# Reading a nanobody interface on a LigA domain, substitution by substitution

The target is a Burkholderiaceae protein containing an extradiol ring-cleavage dioxygenase LigAB LigA subunit domain: MAASLDDMALSDEERGKLKALGVSTPFALLSMRRASTEAFDAHIGSARADTIAAQAETLLTDEERDRLSRPAPRLGSLGARLPRKPK

The starting binder is a 122-residue nanobody: QVQLVESGGGLVQAGGSLRLSCAASGLTFRINFMGWFRQAPGKEREFVAAILRDGSTIYADSVKGRFTISRDNSKNTQYLQMNSLKPEDTAVYYCAAIALDEDDPGYFIEYWGQGTQVTVSS

In silico complex, binder last:
Amino acid sequence: MAASLDDMALSDEERGKLKALGVSTPFALLSMRRASTEAFDAHIGSARADTIAAQAETLLTDEERDRLSRPAPRLGSLGARLPRKPK
Amino acid sequence: QVQLVESGGGLVQAGGSLRLSCAASGLTFRINFMGWFRQAPGKEREFVAAILRDGSTIYADSVKGRFTISRDNSKNTQYLQMNSLKPEDTAVYYCAAIALDEDDPGYFIEYWGQGTQVTVSS
């Protein structure tokens, strides 16, 4: 069963901040932080961001962990996504 | 598919101002945030500013108070107003968008523009 943010120790304020980012799962949280670490940490708070990310990492499935170990797609001005090879 | 088009870069004197624009287009993605990153020669890319879906804004400490990000939702366009520019702000500025992947729930896709050069002369 996939983990949710309800499995994390989060304040109501932090839940609201994560909702503003479109984050609903531990995987999405880590994916967003990887995509824009400085923006995430500025939004959440640096100390809390580290704590929250560490908690989220403990909740990942092996598949989710593998997906996050791969580079995110990056594209030029055309905006197209490169396919990621599945495990 | 999302496409990002930057404009507004150029050469400006220290103390001057520039306004960058980034237009996003795409029918199949919800953009979770849009923002700007910059990269000076020989340096790692660094975060500059972002605007979230709810309109809240985030700034790097190095630009806070000088740069203002805003968005026109009707045009799917974000703007970066850069005031009090310093030679240290010289870089290629990249528009970026992060969107939820509709085909792979929980996965975020990063889209990047081609970049626009900003040069601040002393």

The site is a largely helical face of the target. It includes nonpolar L21, F27, M32 and several alanines, alongside H43, R67 and a loop running through P73 and L75. Nanobody residues are numbered sequentially, not by an antibody scheme.

All structures and effects here are computed, with nothing measured in a lab. Each round alters the parent sequence, meaning the best design so far, and is compared with it.

## The three CDRs on the helical face

Round 1 combines F33→H in CDR1 with E110→R in CDR3. In the parent sequence, F33 rests on the target's M32 and E110 lies against its A35. The pair is predicted to be damaging, and the model finds no convincing way to dock the variant. Histidine may be too polar for the methionine, or arginine may be repelled by the target's nearby arginines, but the effects cannot be separated.

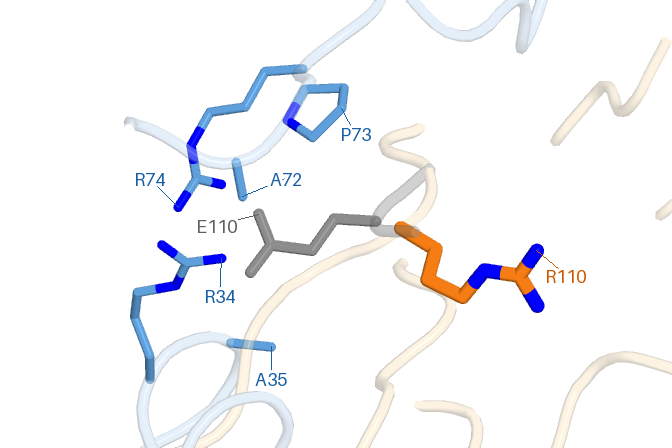
E110→R near target R34, A35 and R74, with the variant laid onto the earlier pose, the old side chain gray, the new one orange and target residues blue. Here and below, any dashes link polar atoms that lie close in one sampled model; some don't hold up in repeat predictions, and the text doesn't count them.

Round 2 makes L52→Y and S56→R in CDR2. L52 sits against target L21 and H43, while S56 has no lasting partner. This variant is predicted to bind worse, again without a reliable placement. Tyrosine could be too bulky for the leucine's space, though the added charge could also be responsible.

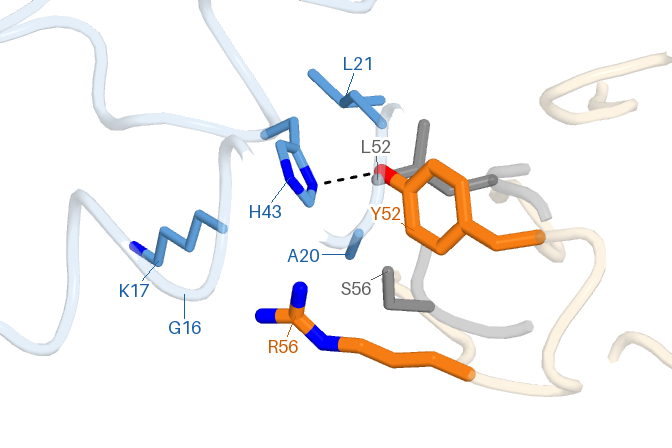
L52→Y and S56→R with target K17, A20, L21 and H43.

Round 3 tries Y107→E, replacing a CDR3 ring that leans on the target's F27. The change is predicted to be tolerated. Glutamate still touches F27 and forms salt bridges with target R34 and R67, which may only compensate for the lost aromatic surface. A tie leaves the parent sequence in place.

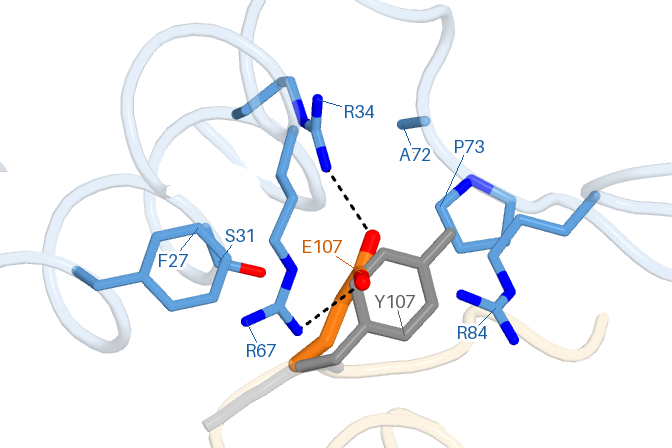
Y107→E with target F27, R34 and R67.

In round 4, L52→V shortens the side chain that meets target L21 and H43. Predicted affinity is about the same. Valine keeps both partners, and the binder's Y107 picks up target A72. A smaller branched hydrocarbon apparently covers this spot adequately.

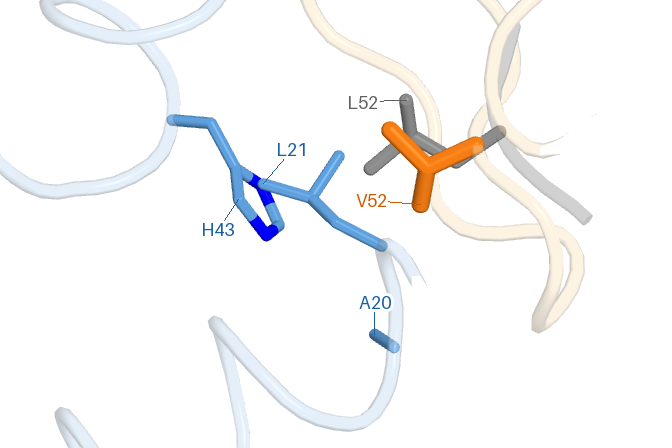
L52→V with target A20, L21 and H43.

## CDR3 and the arginine-rich rim

Round 5 returns to the binder's contact with target F27, this time with Y107→P. The substitution is predicted to be harmless. Proline stays against F27, while the binder's E110 reaches target R74 and its W112 makes backbone hydrogen bonds with target L75 and S77. These additions bring no net gain, but position 107 seems to accept very different shapes.

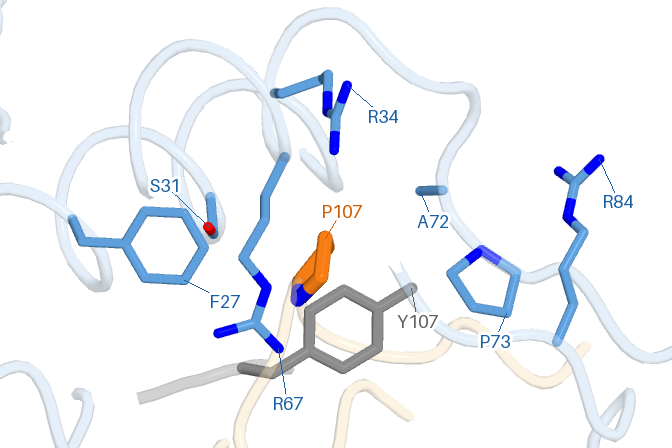
Y107→P with target F27, R34, R67 and P73.

Round 6 uses D104→N to neutralize a CDR3 residue that forms a salt bridge with target R67. The modelled interface is about as good as before. Asparagine holds no consistent contact, so the aspartate's bridge probably contributes little, as is common for charge pairs exposed to water.

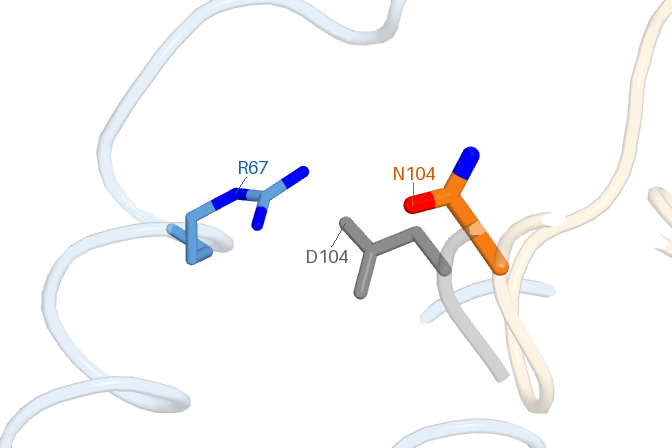
D104→N with target R67.

Round 7 puts a ring where the binder's glutamate meets target A35, through E110→Y. It is predicted to be tolerated. Tyrosine lies on A35 and hydrogen bonds to the target backbone at A35 and S36. Those bonds may simply replace ones the backbone would otherwise make with water.

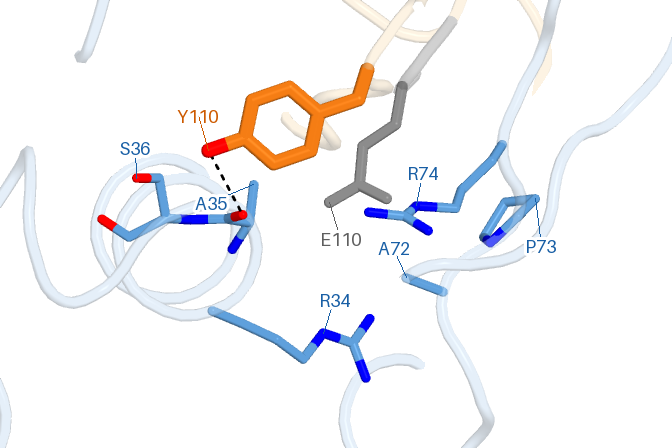
E110→Y with target R34, A35 and S36.

Round 8 tests I109→T, at a CDR3 residue resting against target R81. Predicted binding hardly moves. Threonine leaves R81 and only grazes target A35, suggesting that the isoleucine's contact matters little.

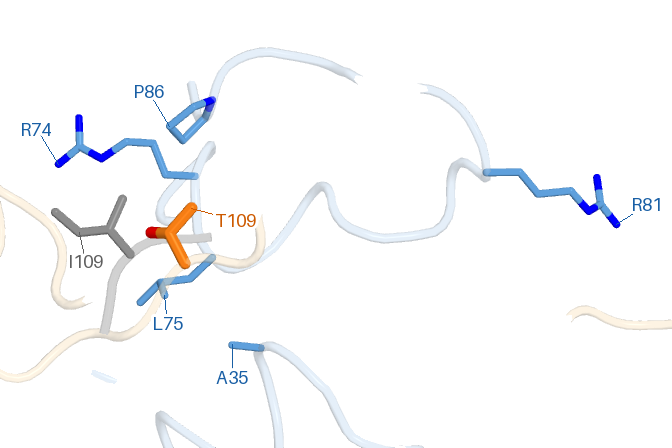
I109→T with target A35, L75 and R81.

In round 9, E110→G removes the side chain lying against target A35. This too is predicted to be harmless. Glycine merely brushes target P73, R74 and L75, so the glutamate appears to offer little net benefit.

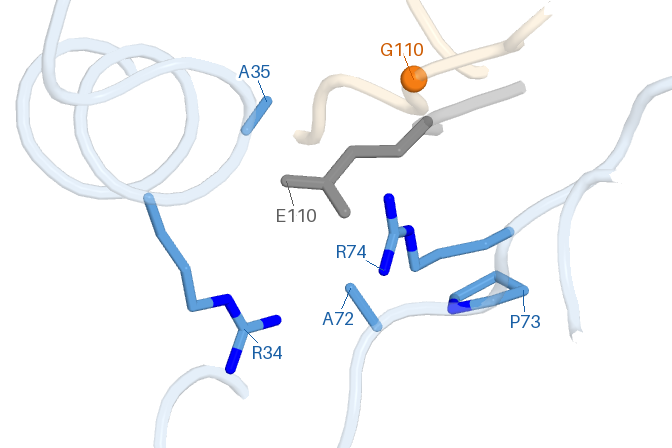
E110→G with target A35, P73 and R74.

Round 10 pairs I98→M with Y107→F, both in CDR3. I98 covers target M32 and A35, and Y107 meets target F27. The modelled interface neither improves nor deteriorates. Methionine keeps the old partners and adds target S36, while phenylalanine keeps F27 and adds target L68. Both preserve nonpolar character, which may explain the tie.

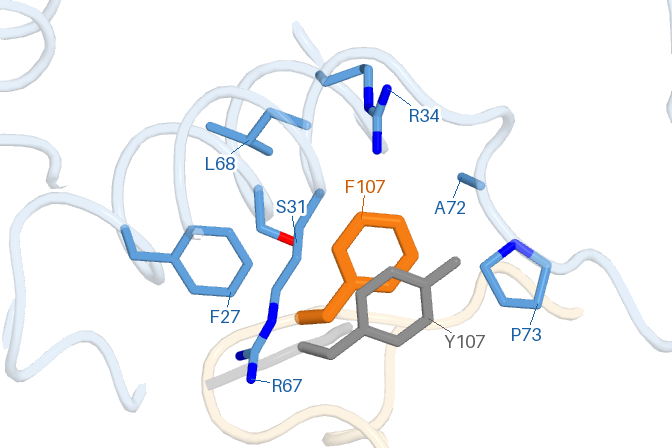
Y107→F with target F27, R67 and L68.

## Around the target's M32 and A35

Round 11 brings I98→D and F108→W. Both original residues touch target M32. I98 also meets target A35, while F108 covers target A28 and S31 and makes a backbone hydrogen bond with S31. Predicted affinity is lower, and no trustworthy complex emerges. Burying a charge against methionine is a plausible cause, as is crowding by the larger ring.

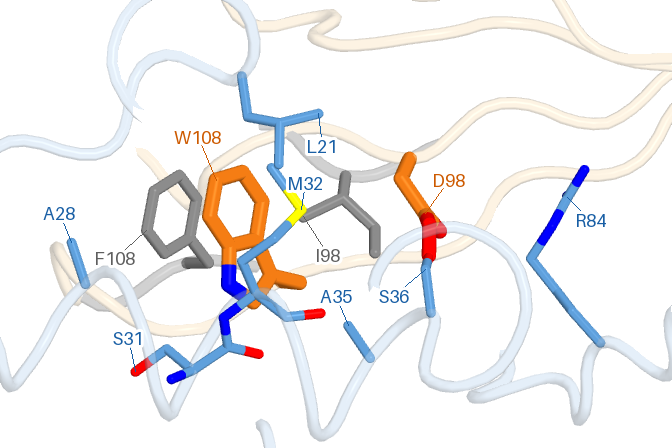
F108→W and I98→D with target A28, S31, M32 and A35.

Round 12 combines I58→L in CDR2 with E110→M. I58 lies across target A42 and H43, and E110 against target A35. Together they are predicted to be tolerated. Leucine retains only H43, while methionine spans A35 and S36. The tie could reflect two neutral changes or two that cancel.

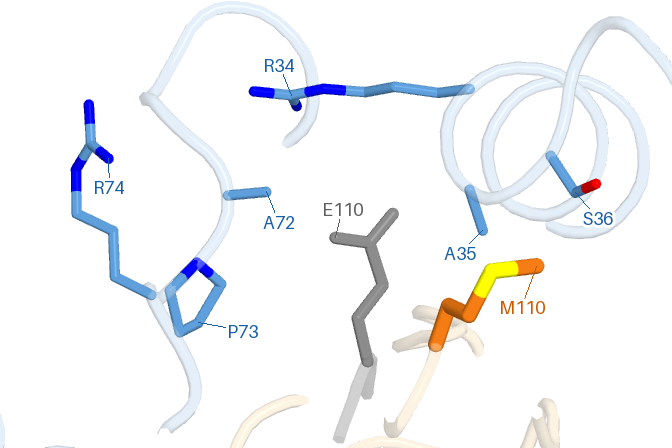
E110→M with target A35, S36 and R74.

Round 13 makes F33→R, replacing the CDR1 ring on target M32. The substitution is predicted to be harmful, and the model cannot settle on a credible arrangement. A charged group probably suits this nonpolar patch poorly. That makes histidine a reasonable suspect in round 1, without clearing its partner.

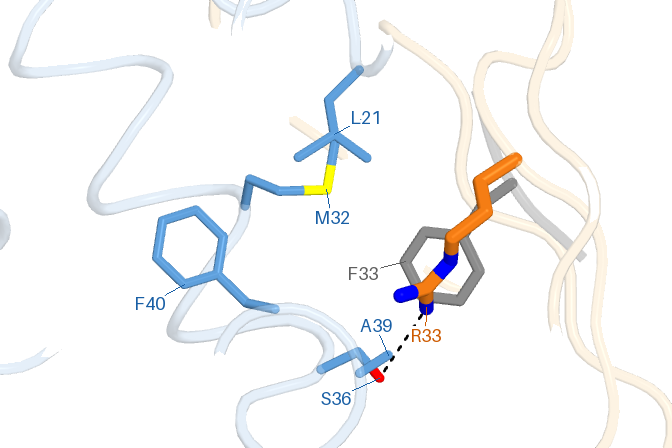
F33→R with target L21, M32, A39 and F40.

Round 14 applies E110→M alone, at the position beside target A35. The modelled interface improves, and this variant becomes the parent sequence. Methionine now rests on target S36. Losing the charge is unlikely to be the whole reason, because glycine and tyrosine only tied. A flexible nonpolar chain may fit this edge better, though the contacts do not settle why. The result also suggests that I58→L masked a gain in round 12.

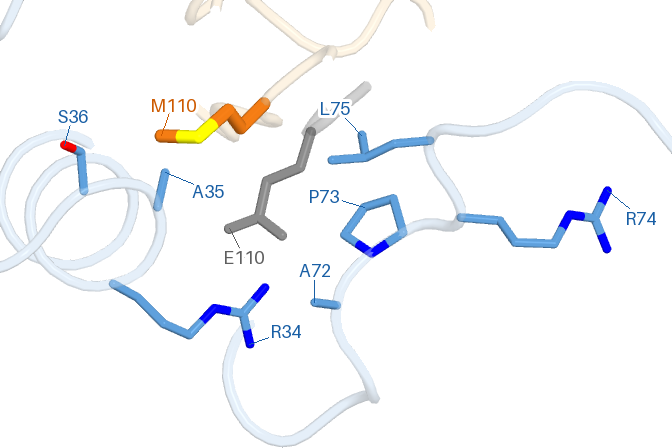
E110→M with target A35, S36 and L75.

## CDR1, CDR2 and the surface from L21 to H43

Round 15 adds L52→S and G106→L. In the new parent sequence, L52 contacts target A20, L21 and H43, while G106 in CDR3 only skims target F27, A28 and S31. The variant is predicted to bind worse.

Serine is left with glancing contacts to L21 and H43, and the new leucine meets F27. The binder's F33 gains target H43 and its D54 gains target A20. However, its framework residue F47 loses target A39, and its P105 loses a backbone hydrogen bond to target R67. Serine may leave too little hydrocarbon where valine sufficed, or leucine at 106 may displace CDR3.

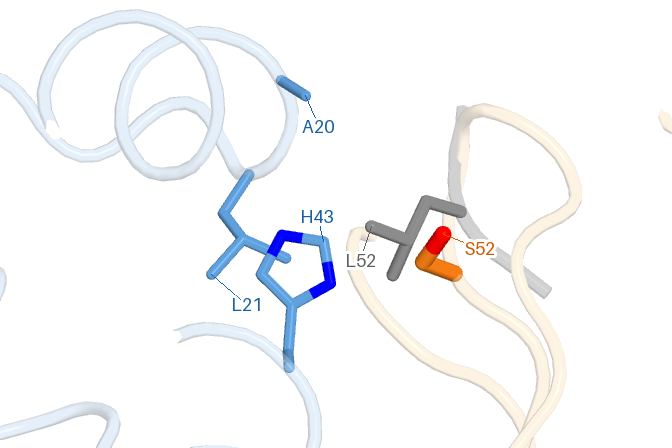
L52→S with target A20, L21 and H43.

Round 16 introduces N32→Y in CDR1 and D104→E in CDR3. N32 hydrogen bonds to the backbone of target L21, and D104 pairs with target R67. The combination is predicted to be advantageous, and both substitutions join M110 in the parent sequence.

Tyrosine lies over target L21 and G22, where the absence of a glycine side chain leaves room for a ring. The longer glutamate keeps the salt bridge and also rests along R67. Elsewhere, the binder's F108 gains target G22, its I98 loses target S36, and its F33 comes away from target L21 and M32. Closer packing at either changed position could explain the gain, and neither is tested alone.

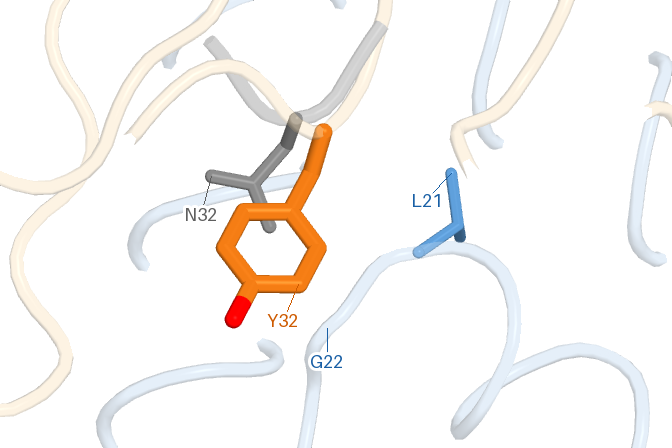
N32→Y with target L21 and G22.

Round 17 tries F33→I, with the phenylalanine now resting on target A39. Predicted affinity is higher, so the substitution is carried forward. Isoleucine restores contact with target L21 and M32. The binder's I58 shifts from target A42 to A39 and its I98 regains target S36, although its F47 gives up a backbone hydrogen bond with target E38. A compact hydrophobic side chain seems to fit beside Y32 better than the ring does, without the polarity of histidine or arginine.

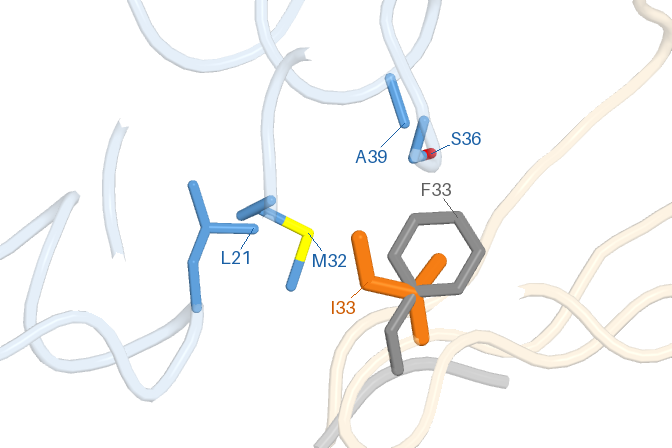
F33→I with target L21, M32, S36 and A39.

Round 18 makes I58→L on its own, where the isoleucine now touches target A39 and H43. The modelled interface deteriorates, and I58 stays. Leucine contacts A39 and A42 but loses H43, and the binder's L52 slips off target A20. These side chains differ only in branching, so shape is the likely cause. That agrees with leucine offsetting methionine's benefit in round 12.

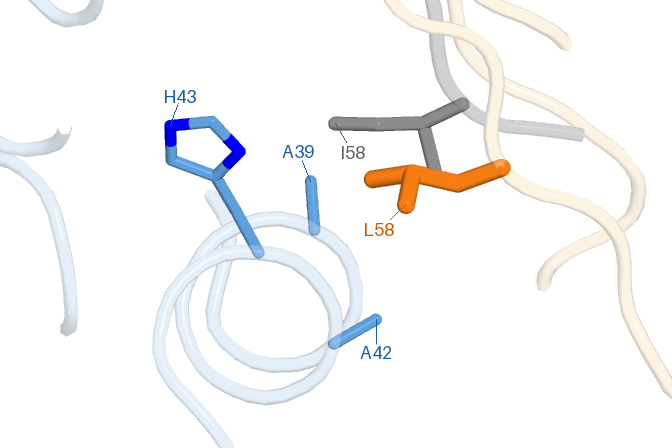
I58→L with target A39, A42 and H43.

## The assembled interface

The best design comes from round 17 and carries N32→Y, F33→I, D104→E and E110→M. It is predicted to bind far better than the starting nanobody, with a confidently modelled interface.

Its sequence is: QVQLVESGGGLVQAGGSLRLSCAASGLTFRIYIMGWFRQAPGKEREFVAAILRDGSTIYADSVKGRFTISRDNSKNTQYLQMNSLKPEDTAVYYCAAIALDEDEPGYFIMYWGQGTQVTVSS

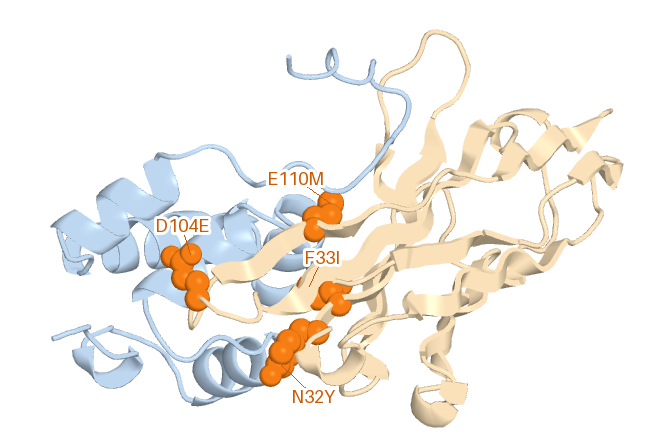
The final complex, with the target pale blue, the binder pale orange and side chains that differ from the start as orange spheres.

## What this target wants from a binder

The predictions favor well-fitted nonpolar side chains across the target's L21, M32 and H43. On the binder, that means isoleucine at 33, leucine or valine at 52, and isoleucine at 58. The binder's I98 and F108 complete the cover over M32, with methionine at 98 tolerated in a paired change.

Around this center, the predictions favor binder Y32 over target L21 and G22 together with binder E104 against target R67. They also favor methionine at 110, although it keeps no clear contact in the final model. Binder positions 107 and 109 look permissive, and extra salt bridges or hydrogen bonds along the rim bring no predicted gain by themselves.

The clearest things to avoid are arginine at binder position 33 and leucine at 58. Histidine at 33, tyrosine or serine at 52, arginine at 56 or 110, aspartate at 98, leucine at 106 and tryptophan at 108 all appear in pairs predicted to bind worse, so each deserves caution, though none can be blamed individually.